The target is the bacterial RNA polymerase sigma-70 factor, or possibly a single domain of it: MNKQITFIDIVKRHRGILYKVITMYCTNDDDKKDLEQEILIQIWKSLSSYNDSYAITTWLYRISMNVAISHYRKTFKKKVTLYD
The starting binder is a nanobody, numbered here straight along its chain: QVQLQESGGGLVQAGGSLRLSCAASGRTSNILMMAWFRQTPGKEREFVAAIEWSGGNTLYADSVKGRLTISRGNAKNTVSLQMNVLKPDDTAVYYCAALNVVRLQLEAYWGQGTQVTVSS

Computed backbone of the complex, before any changes:
């Protein structure tokens, strides 16, 4: 099956979930762009491991939240280092 | 808009090698990943290989794993596909693709294609 077509279709159909997670953790456009790319890459990497045990929306939410939390932790550590 | 230009296709004997190249121009700052696809007449385009633009991680179709290698090229905004131990079944038009993202809107851009012909 064409993984690129499946990936694009999933993101298109569920953009709202991803957007909500991104806006929850970021306020400026540059940070949003960085988080957006990180989320999309992780979804792409994880497509081959998706199975029927979860709804696609639950699976997307879990991936995007895990990425956003990790991104937040990195950003927080970097800011503390720069200002200390 | 992203424009893609492939090069390096041609005729080669089975067991031989070719190196394809693809140059991206235009609005390249939003590229998420670049990929190679191939197509024989009457069939859908088949995924060959992809590379993440910022992280450099790669992914391959099972049919080409170990023989074909995608990498960033030496020139800015280029990718290469090193093709080794070529088989007649590798004969196809090879297309470069770029997947762009802006505010979660994904768009794919395609090159014109380059013919690879592997003779026995």
């Amino acid at each position: 099956m064409n993984k690129q077509i499946t990936f694009i279709d999933i993101v298109k159909r569920h953009r709202g979930i991803l957007y909500k997670v991104i806006t929850m953790y970021c306020t400026n456009d540059d940070d949003k762009k960085d988080l957006e790319q990180e989320i999309l890459i992780q979804i792409w990497k994880s497509l081959s491991s998706y199975n029927d045990s979860y709804a696609i929306t639950t699976w997307l939410y879990r991936i995007s939240m895990n990425v956003a939390i990790s991104h937040y932790r990195k950003t927080f550590k970097k800011k503390v280092t720069l200002y200390d | 808009q992203v424009q893609l230009q492939e090069s390096g296709g041609g005729l080669v004997q089975a067991g031989g090698s070719l190196r394809l190249s693809c140059a991206a121009s235009g609005r390249t700052s939003n590229i998420l990943m670049m990929a190679w696809f191939r197509q024989t007449p009457g069939k859908e385009r088949e995924f060959v290989a992809a590379i993440e633009w910022s992280g450099g991680n790669t992914l391959y179709a099972d049919s080409v794993k170990g023989r074909l290698t995608i990498s960033r090229g030496n020139a800015k905004n280029t990718v290469s596909l090193q093709m080794n131990v070529l088989k007649p079944d590798d004969t196809a038009v090879y297309y470069c693709a770029a997947l762009n993202v802006v505010r979660l809107q994904l768009e794919a851009y395609w090159g014109q294609g380059t013919q690879v012909t592997v003779s026995s």
Every structure and every effect on binding described here was computed from models, and none has been tested in the laboratory.

The first candidate carried L32F + N57I, and it seemed to bind the target about as strongly as the reference, by prediction. In CDR1, L32 had packed against the target's F7, Q37, L40 and I41; F32 kept all but Q37. In CDR2, I57 gained packing on the target's K45, while the binder's E52 lost its salt bridge to that same lysine. These small gains and losses may have cancelled out. Neither substitution was carried forward.

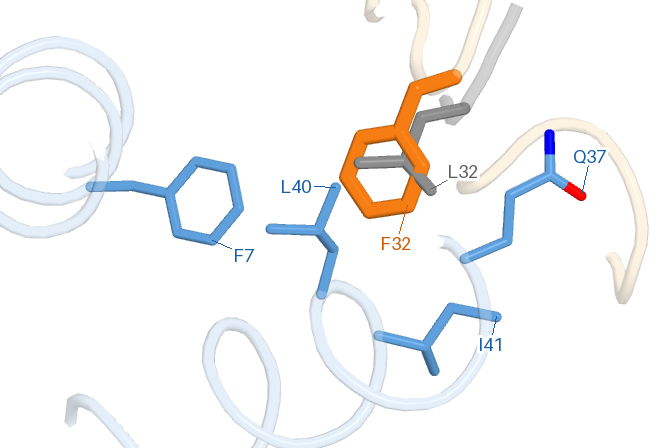
L32F in close-up, with the old side chain gray, the new one orange and the target's F7, Q37, L40 and I41 blue. Dashes in these pictures mark polar contacts in a single prediction; the text counts only contacts that most of the models share.

With S29T + L32I + Q105N + L106F introduced together, the reference was predicted to remain the better binder. S29 and L32 sit in CDR1, Q105 and L106 in CDR3. Before the change, L106 filled a greasy patch made by the target's F7, I8 and V11, and L32 packed nearby. Afterward the model could not place the nanobody reliably, so the new contacts are unknown. The larger ring of F106 may have fitted that patch poorly, but four changes at once hide the cause. The reference stayed unchanged.

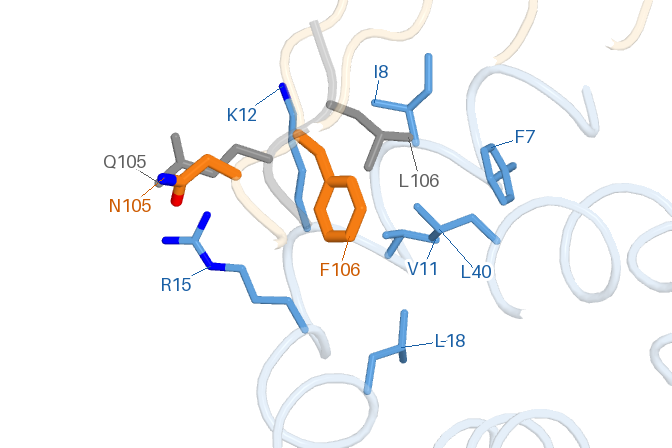
L106F and Q105N beside the target's F7, I8, V11, K12, R15, L18 and L40.

Engineered into the reference, V101A was predicted to tighten binding to the target. V101, in CDR3, had packed on the target's E36 and L40. The smaller A101 made only faint contact with those two and Q37. The listed contacts therefore don't explain the gain; one possibility is that a smaller side chain eased crowding. A101 was carried into the new reference.

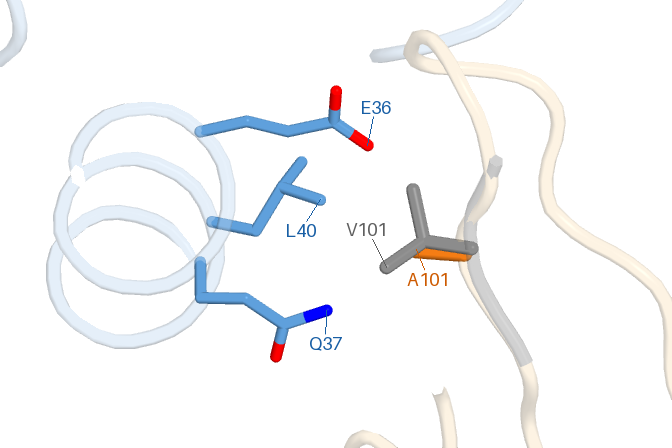
V101A beside the target's E36, Q37 and L40.

For S54R + N57T, both in CDR2, the predicted verdict was improvement. S54 had made no lasting contact with the target, whereas R54 formed a salt bridge with D34 and packed on Q37. T57 packed on the target's K45, which N57 had hardly reached. Pairing a positive arginine with a negative aspartate plausibly helped, though the two substitutions were not separated. Both joined the reference.

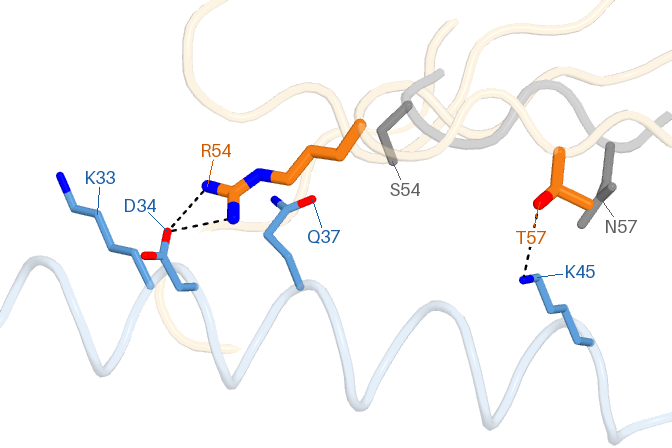
S54R and N57T beside the target's K33, D34, Q37 and K45.

L106Y, a single CDR3 substitution, seemed to bind the target far less strongly than the reference, according to the models. L106 had been packing on the target's F7, I8 and V11. With tyrosine there, no dependable arrangement of the complex emerged. Tyrosine is bulkier than leucine and carries a polar hydroxyl, either of which could be unwelcome in such a greasy patch. L106 was kept.

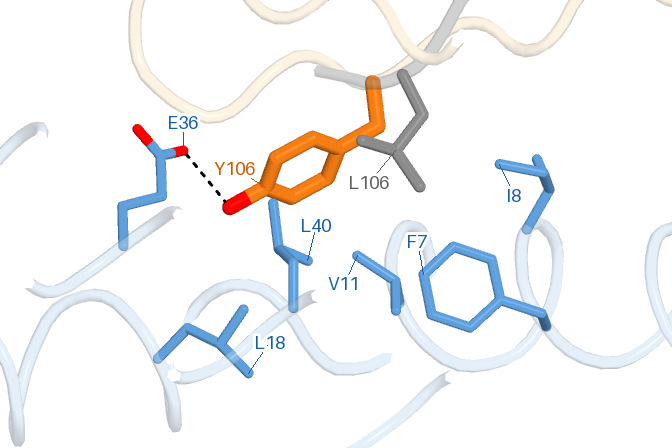
L106Y beside the target's F7, I8, V11, L18, E36 and L40.

When L104G went in, the reference was predicted to be much the better binder. From CDR3, L104 packed on the target's R15, L18, Y19, I22, E36 and L40, and its backbone hydrogen-bonded to R15 and E36. Glycine has no side chain to supply that packing, and the modelled complex lost its definition. The loss of so much greasy surface is a likely reason in this setting. L104 stayed.

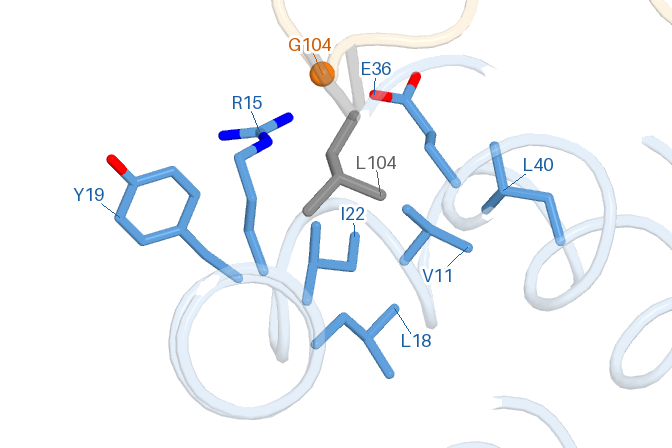
L104G, laid onto the earlier design's pose, with the target's V11, R15, L18, Y19, I22, E36 and L40.

Engineered into the reference, E52R was predicted to loosen binding to the target. In CDR2, E52 had packed on the target's I41 and formed a salt bridge with K45. R52 kept the I41 packing but lost the salt bridge, leaving a positive side chain where a negative one had faced a lysine. Repulsion between like charges may have contributed. E52 remained.

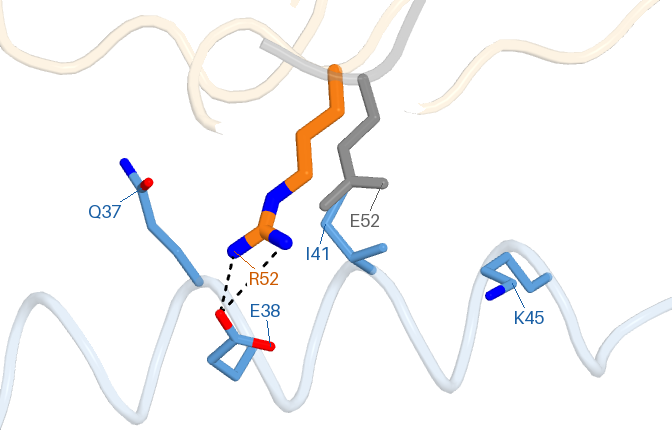
E52R beside the target's Q37, E38, I41 and K45.

For L32A + R103Y + L104G, the predicted verdict was severe impairment. The reference had L32 packing on the target's F7, Q37, L40 and I41, R103 using its backbone to hydrogen-bond E36, and L104 packing widely. No trustworthy placement survived the combined change. The loss of L104's side chain is again a plausible factor, but this candidate cannot show what A32 or Y103 did. All three were dropped.

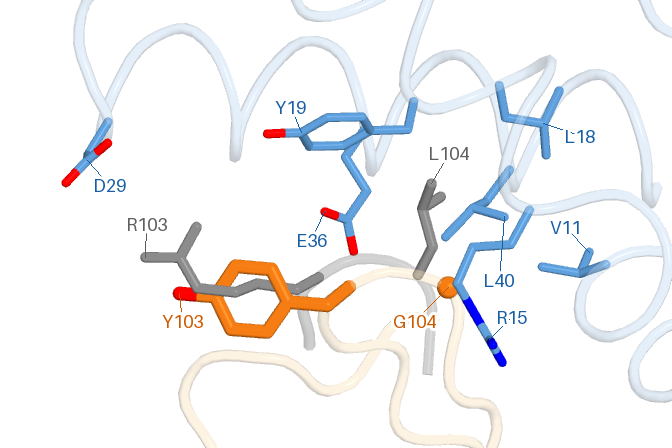
L104G and R103Y, laid onto the earlier design's pose, with the target's V11, R15, L18, Y19, D29, E36 and L40.

The combination L32A + E52A + R103Y seemed to bind the target more strongly than the reference in the predictions. A32 kept only the packing on the target's Q37, and A52 gave up the salt bridge to K45. Y103 packed on Y19, with backbone hydrogen bonds to both R15 and E36. The nanobody also shifted on the target, moving M33 from W44 onto L40 and I41. Y103's new aromatic packing may have helped, but the three substitutions cannot be ranked. All were carried forward.

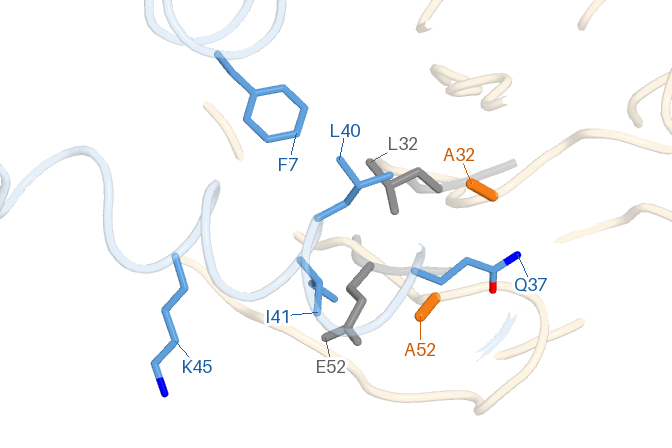
L32A and E52A beside the target's F7, Q37, L40, I41 and K45.

With G55L + T57W + Y103L in place, the reference was predicted to remain the better binder. In CDR2, L55 gained packing on the target's D34 and E38, and W57 packed on E38 as well as I41. In CDR3, L103 kept its predecessor's contacts and added K32. More contacts did not bring a better prediction. Greasy side chains set against acidic residues may be a poor trade, but the cause is unresolved. The reference was unchanged.

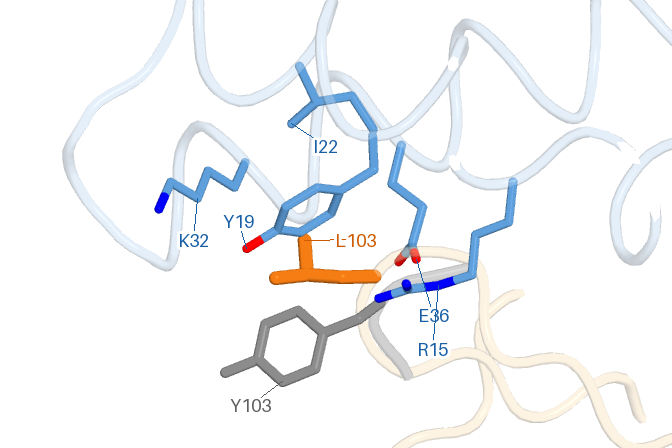
Y103L beside the target's R15, Y19, I22, K32 and E36.

Engineered into the reference, T57I + Y103F + L104P was predicted to loosen binding to the target greatly. I57 moved its packing from the target's I41 to E38. F103 and P104 were left with only slight contact to R15, so the broad packing of L104 and the backbone hydrogen bonds at both CDR3 positions disappeared. Proline's rigid ring may have disturbed the loop. None of the three was kept.

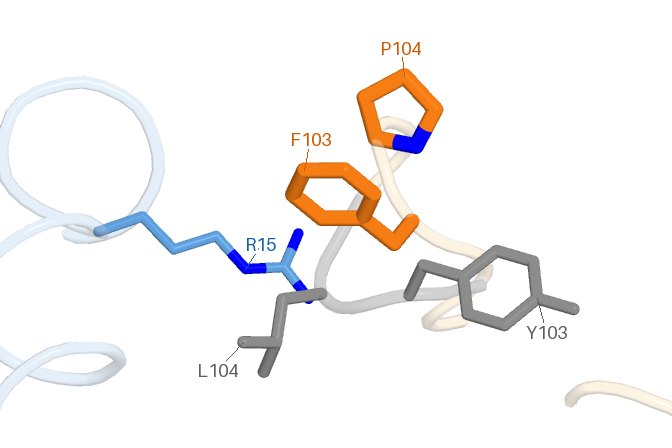
L104P and Y103F with the target's R15, the old binder laid onto the new pose.

For G55D + T58D + L59W + A108N, the predicted verdict was strong impairment. D55 and D58, in CDR2, gained no firm contact. W59 packed on the target's W44 and K45 but lost I41, while N108, in CDR3, gained a hydrogen bond to Q4 and packing on I8. Elsewhere, W53 lost its backbone hydrogen bond to Q37. These mixed changes don't account for so large a drop. The reference stood.

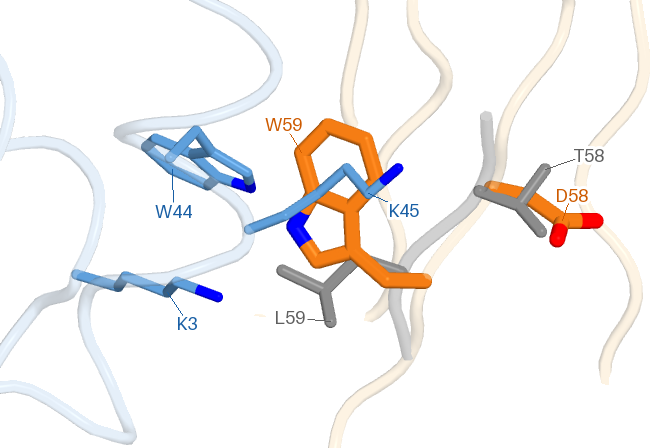
L59W and T58D with the target's K3, W44 and K45, the old binder laid onto the new pose.

L59M + Y103V seemed to bind the target less strongly than the reference, again by prediction. M59 kept L59's packing on the target's I41 and K45 and added W44. V103 retained the backbone hydrogen bonds to R15 and E36 and packed on Y19 and I22. Nearby, however, L104 lost V11 and Y19, and L106 lost F7. That weaker greasy packing may have outweighed the gains. Neither substitution was adopted.

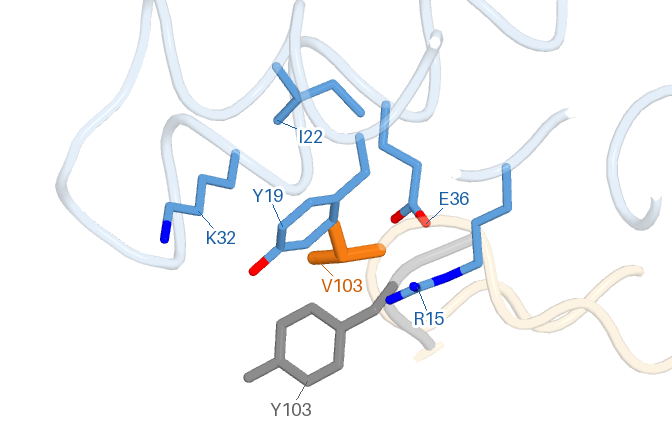
Y103V beside the target's R15, Y19, I22, K32 and E36.

With Y103R + L104T introduced, the reference was predicted to be by far the better binder. Y103 had packed on the target's Y19, and L104 had covered a broad area from V11 to L40. The model found no convincing position for the changed nanobody. Threonine is smaller and more polar than leucine, so it may have served this greasy surface poorly, but R103 changed alongside it. Both original residues stayed.

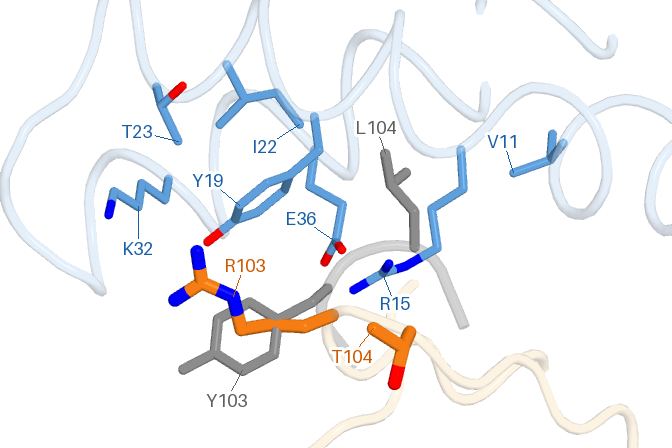
L104T and Y103R, laid onto the earlier design's pose, with the target's V11, R15, Y19, I22, T23, K32 and E36.

Engineered into the reference, I31Y + L104I + A108T was predicted to loosen binding to the target severely. I31 and A108 had touched the target only lightly, while L104 was a major contact. Isoleucine is as greasy as leucine, so lost greasiness at position 104 is not an obvious explanation. With the complex poorly defined in the model, the cause remains open. The reference did not change.

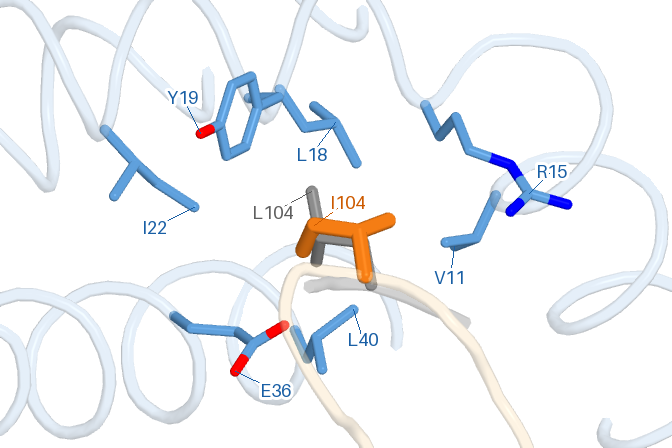
L104I beside the target's V11, R15, L18, Y19, I22, E36 and L40.

For A32L + N100A + Q105D, the predicted verdict was impairment. L32 packed only on the target's Q37, just as A32 had, and position 100 still made no lasting contact. D105 formed a salt bridge with K12 and kept packing on R15. Meanwhile Y103 lost its backbone hydrogen bond to E36, and L104 lost its packing on R15. The new charge pair may not have repaid those losses. The reference was retained.

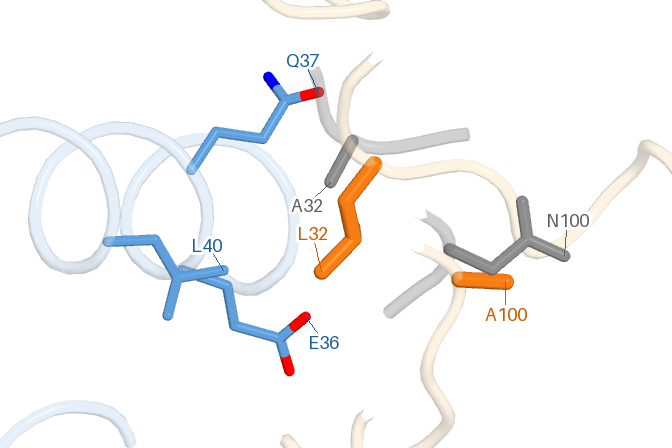
A32L and N100A beside the target's E36, Q37 and L40.

The candidate with R54L + L104G + Q105D + A108L seemed to bind the target more strongly than the reference, as modelled. L54 gave up the salt bridges to D30 and D34 but still packed on K33, D34 and Q37. G104 lost its side-chain packing yet kept the backbone hydrogen bond to E36. D105 still packed on R15, and L108 gained packing on Q4 and I8. Y103 also reached I22 and K32. That added packing may have compensated for the lost leucine, but the four effects cannot be separated. All were adopted.

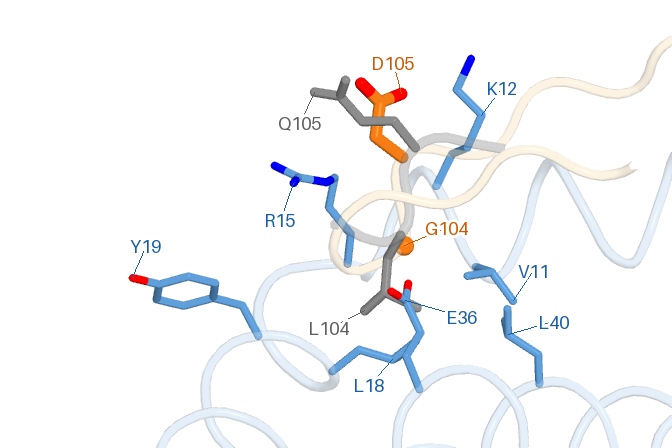
L104G and Q105D beside the target's V11, K12, R15, L18, Y19, E36 and L40.

That last candidate was the best overall, predicted to bind far more strongly than the starting nanobody: QVQLQESGGGLVQAGGSLRLSCAASGRTSNIAMMAWFRQTPGKEREFVAAIAWLGGTTLYADSVKGRLTISRGNAKNTVSLQMNVLKPDDTAVYYCAALNAVYGDLELYWGQGTQVTVSS

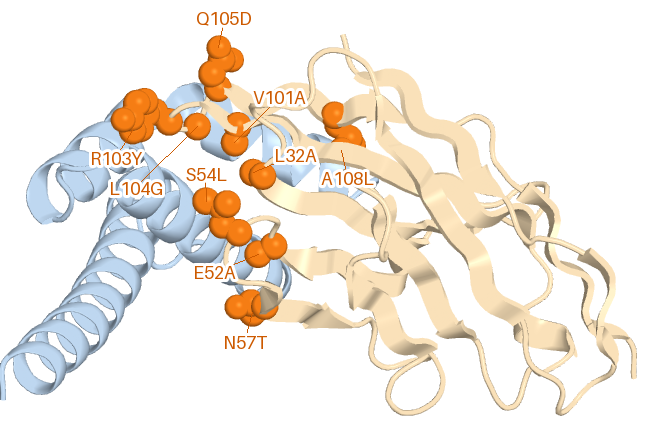
The whole final complex, with the target pale blue, the binder pale orange and the side chains that differ from the start shown as orange spheres.

The predictions favor a binder that presents a greasy CDR3 to this target. Leucine at 106 is the clearest anchor, packing around F7, I8 and V11; tyrosine there was strongly disfavored on its own, and phenylalanine fared poorly in company. Tyrosine at 103 is favored for packing near Y19, although its rivals were always tested with other changes. Alanine at 101 was favored by itself. At 108, leucine appeared in a favored combination, asparagine and threonine in disfavored ones.

Position 104 depends on its surroundings. Glycine was strongly disfavored alone in an earlier design, yet acceptable in the final combination, so it should not be transferred by itself. Aspartate at 105 also had mixed results.

In CDR2, the predictions advise against arginine at 52, near the target's K45, while alanine was accepted as part of a set. Both arginine and leucine at 54 appeared in favored combinations, so a charge there is not essential. Keeping G55, T57 and L59 is the cautious choice. In CDR1, a small alanine at 32 suits the final arrangement, though its own effect was never isolated. Above all, extra contacts alone are a poor guide: several candidates gained them and were still predicted to bind less well.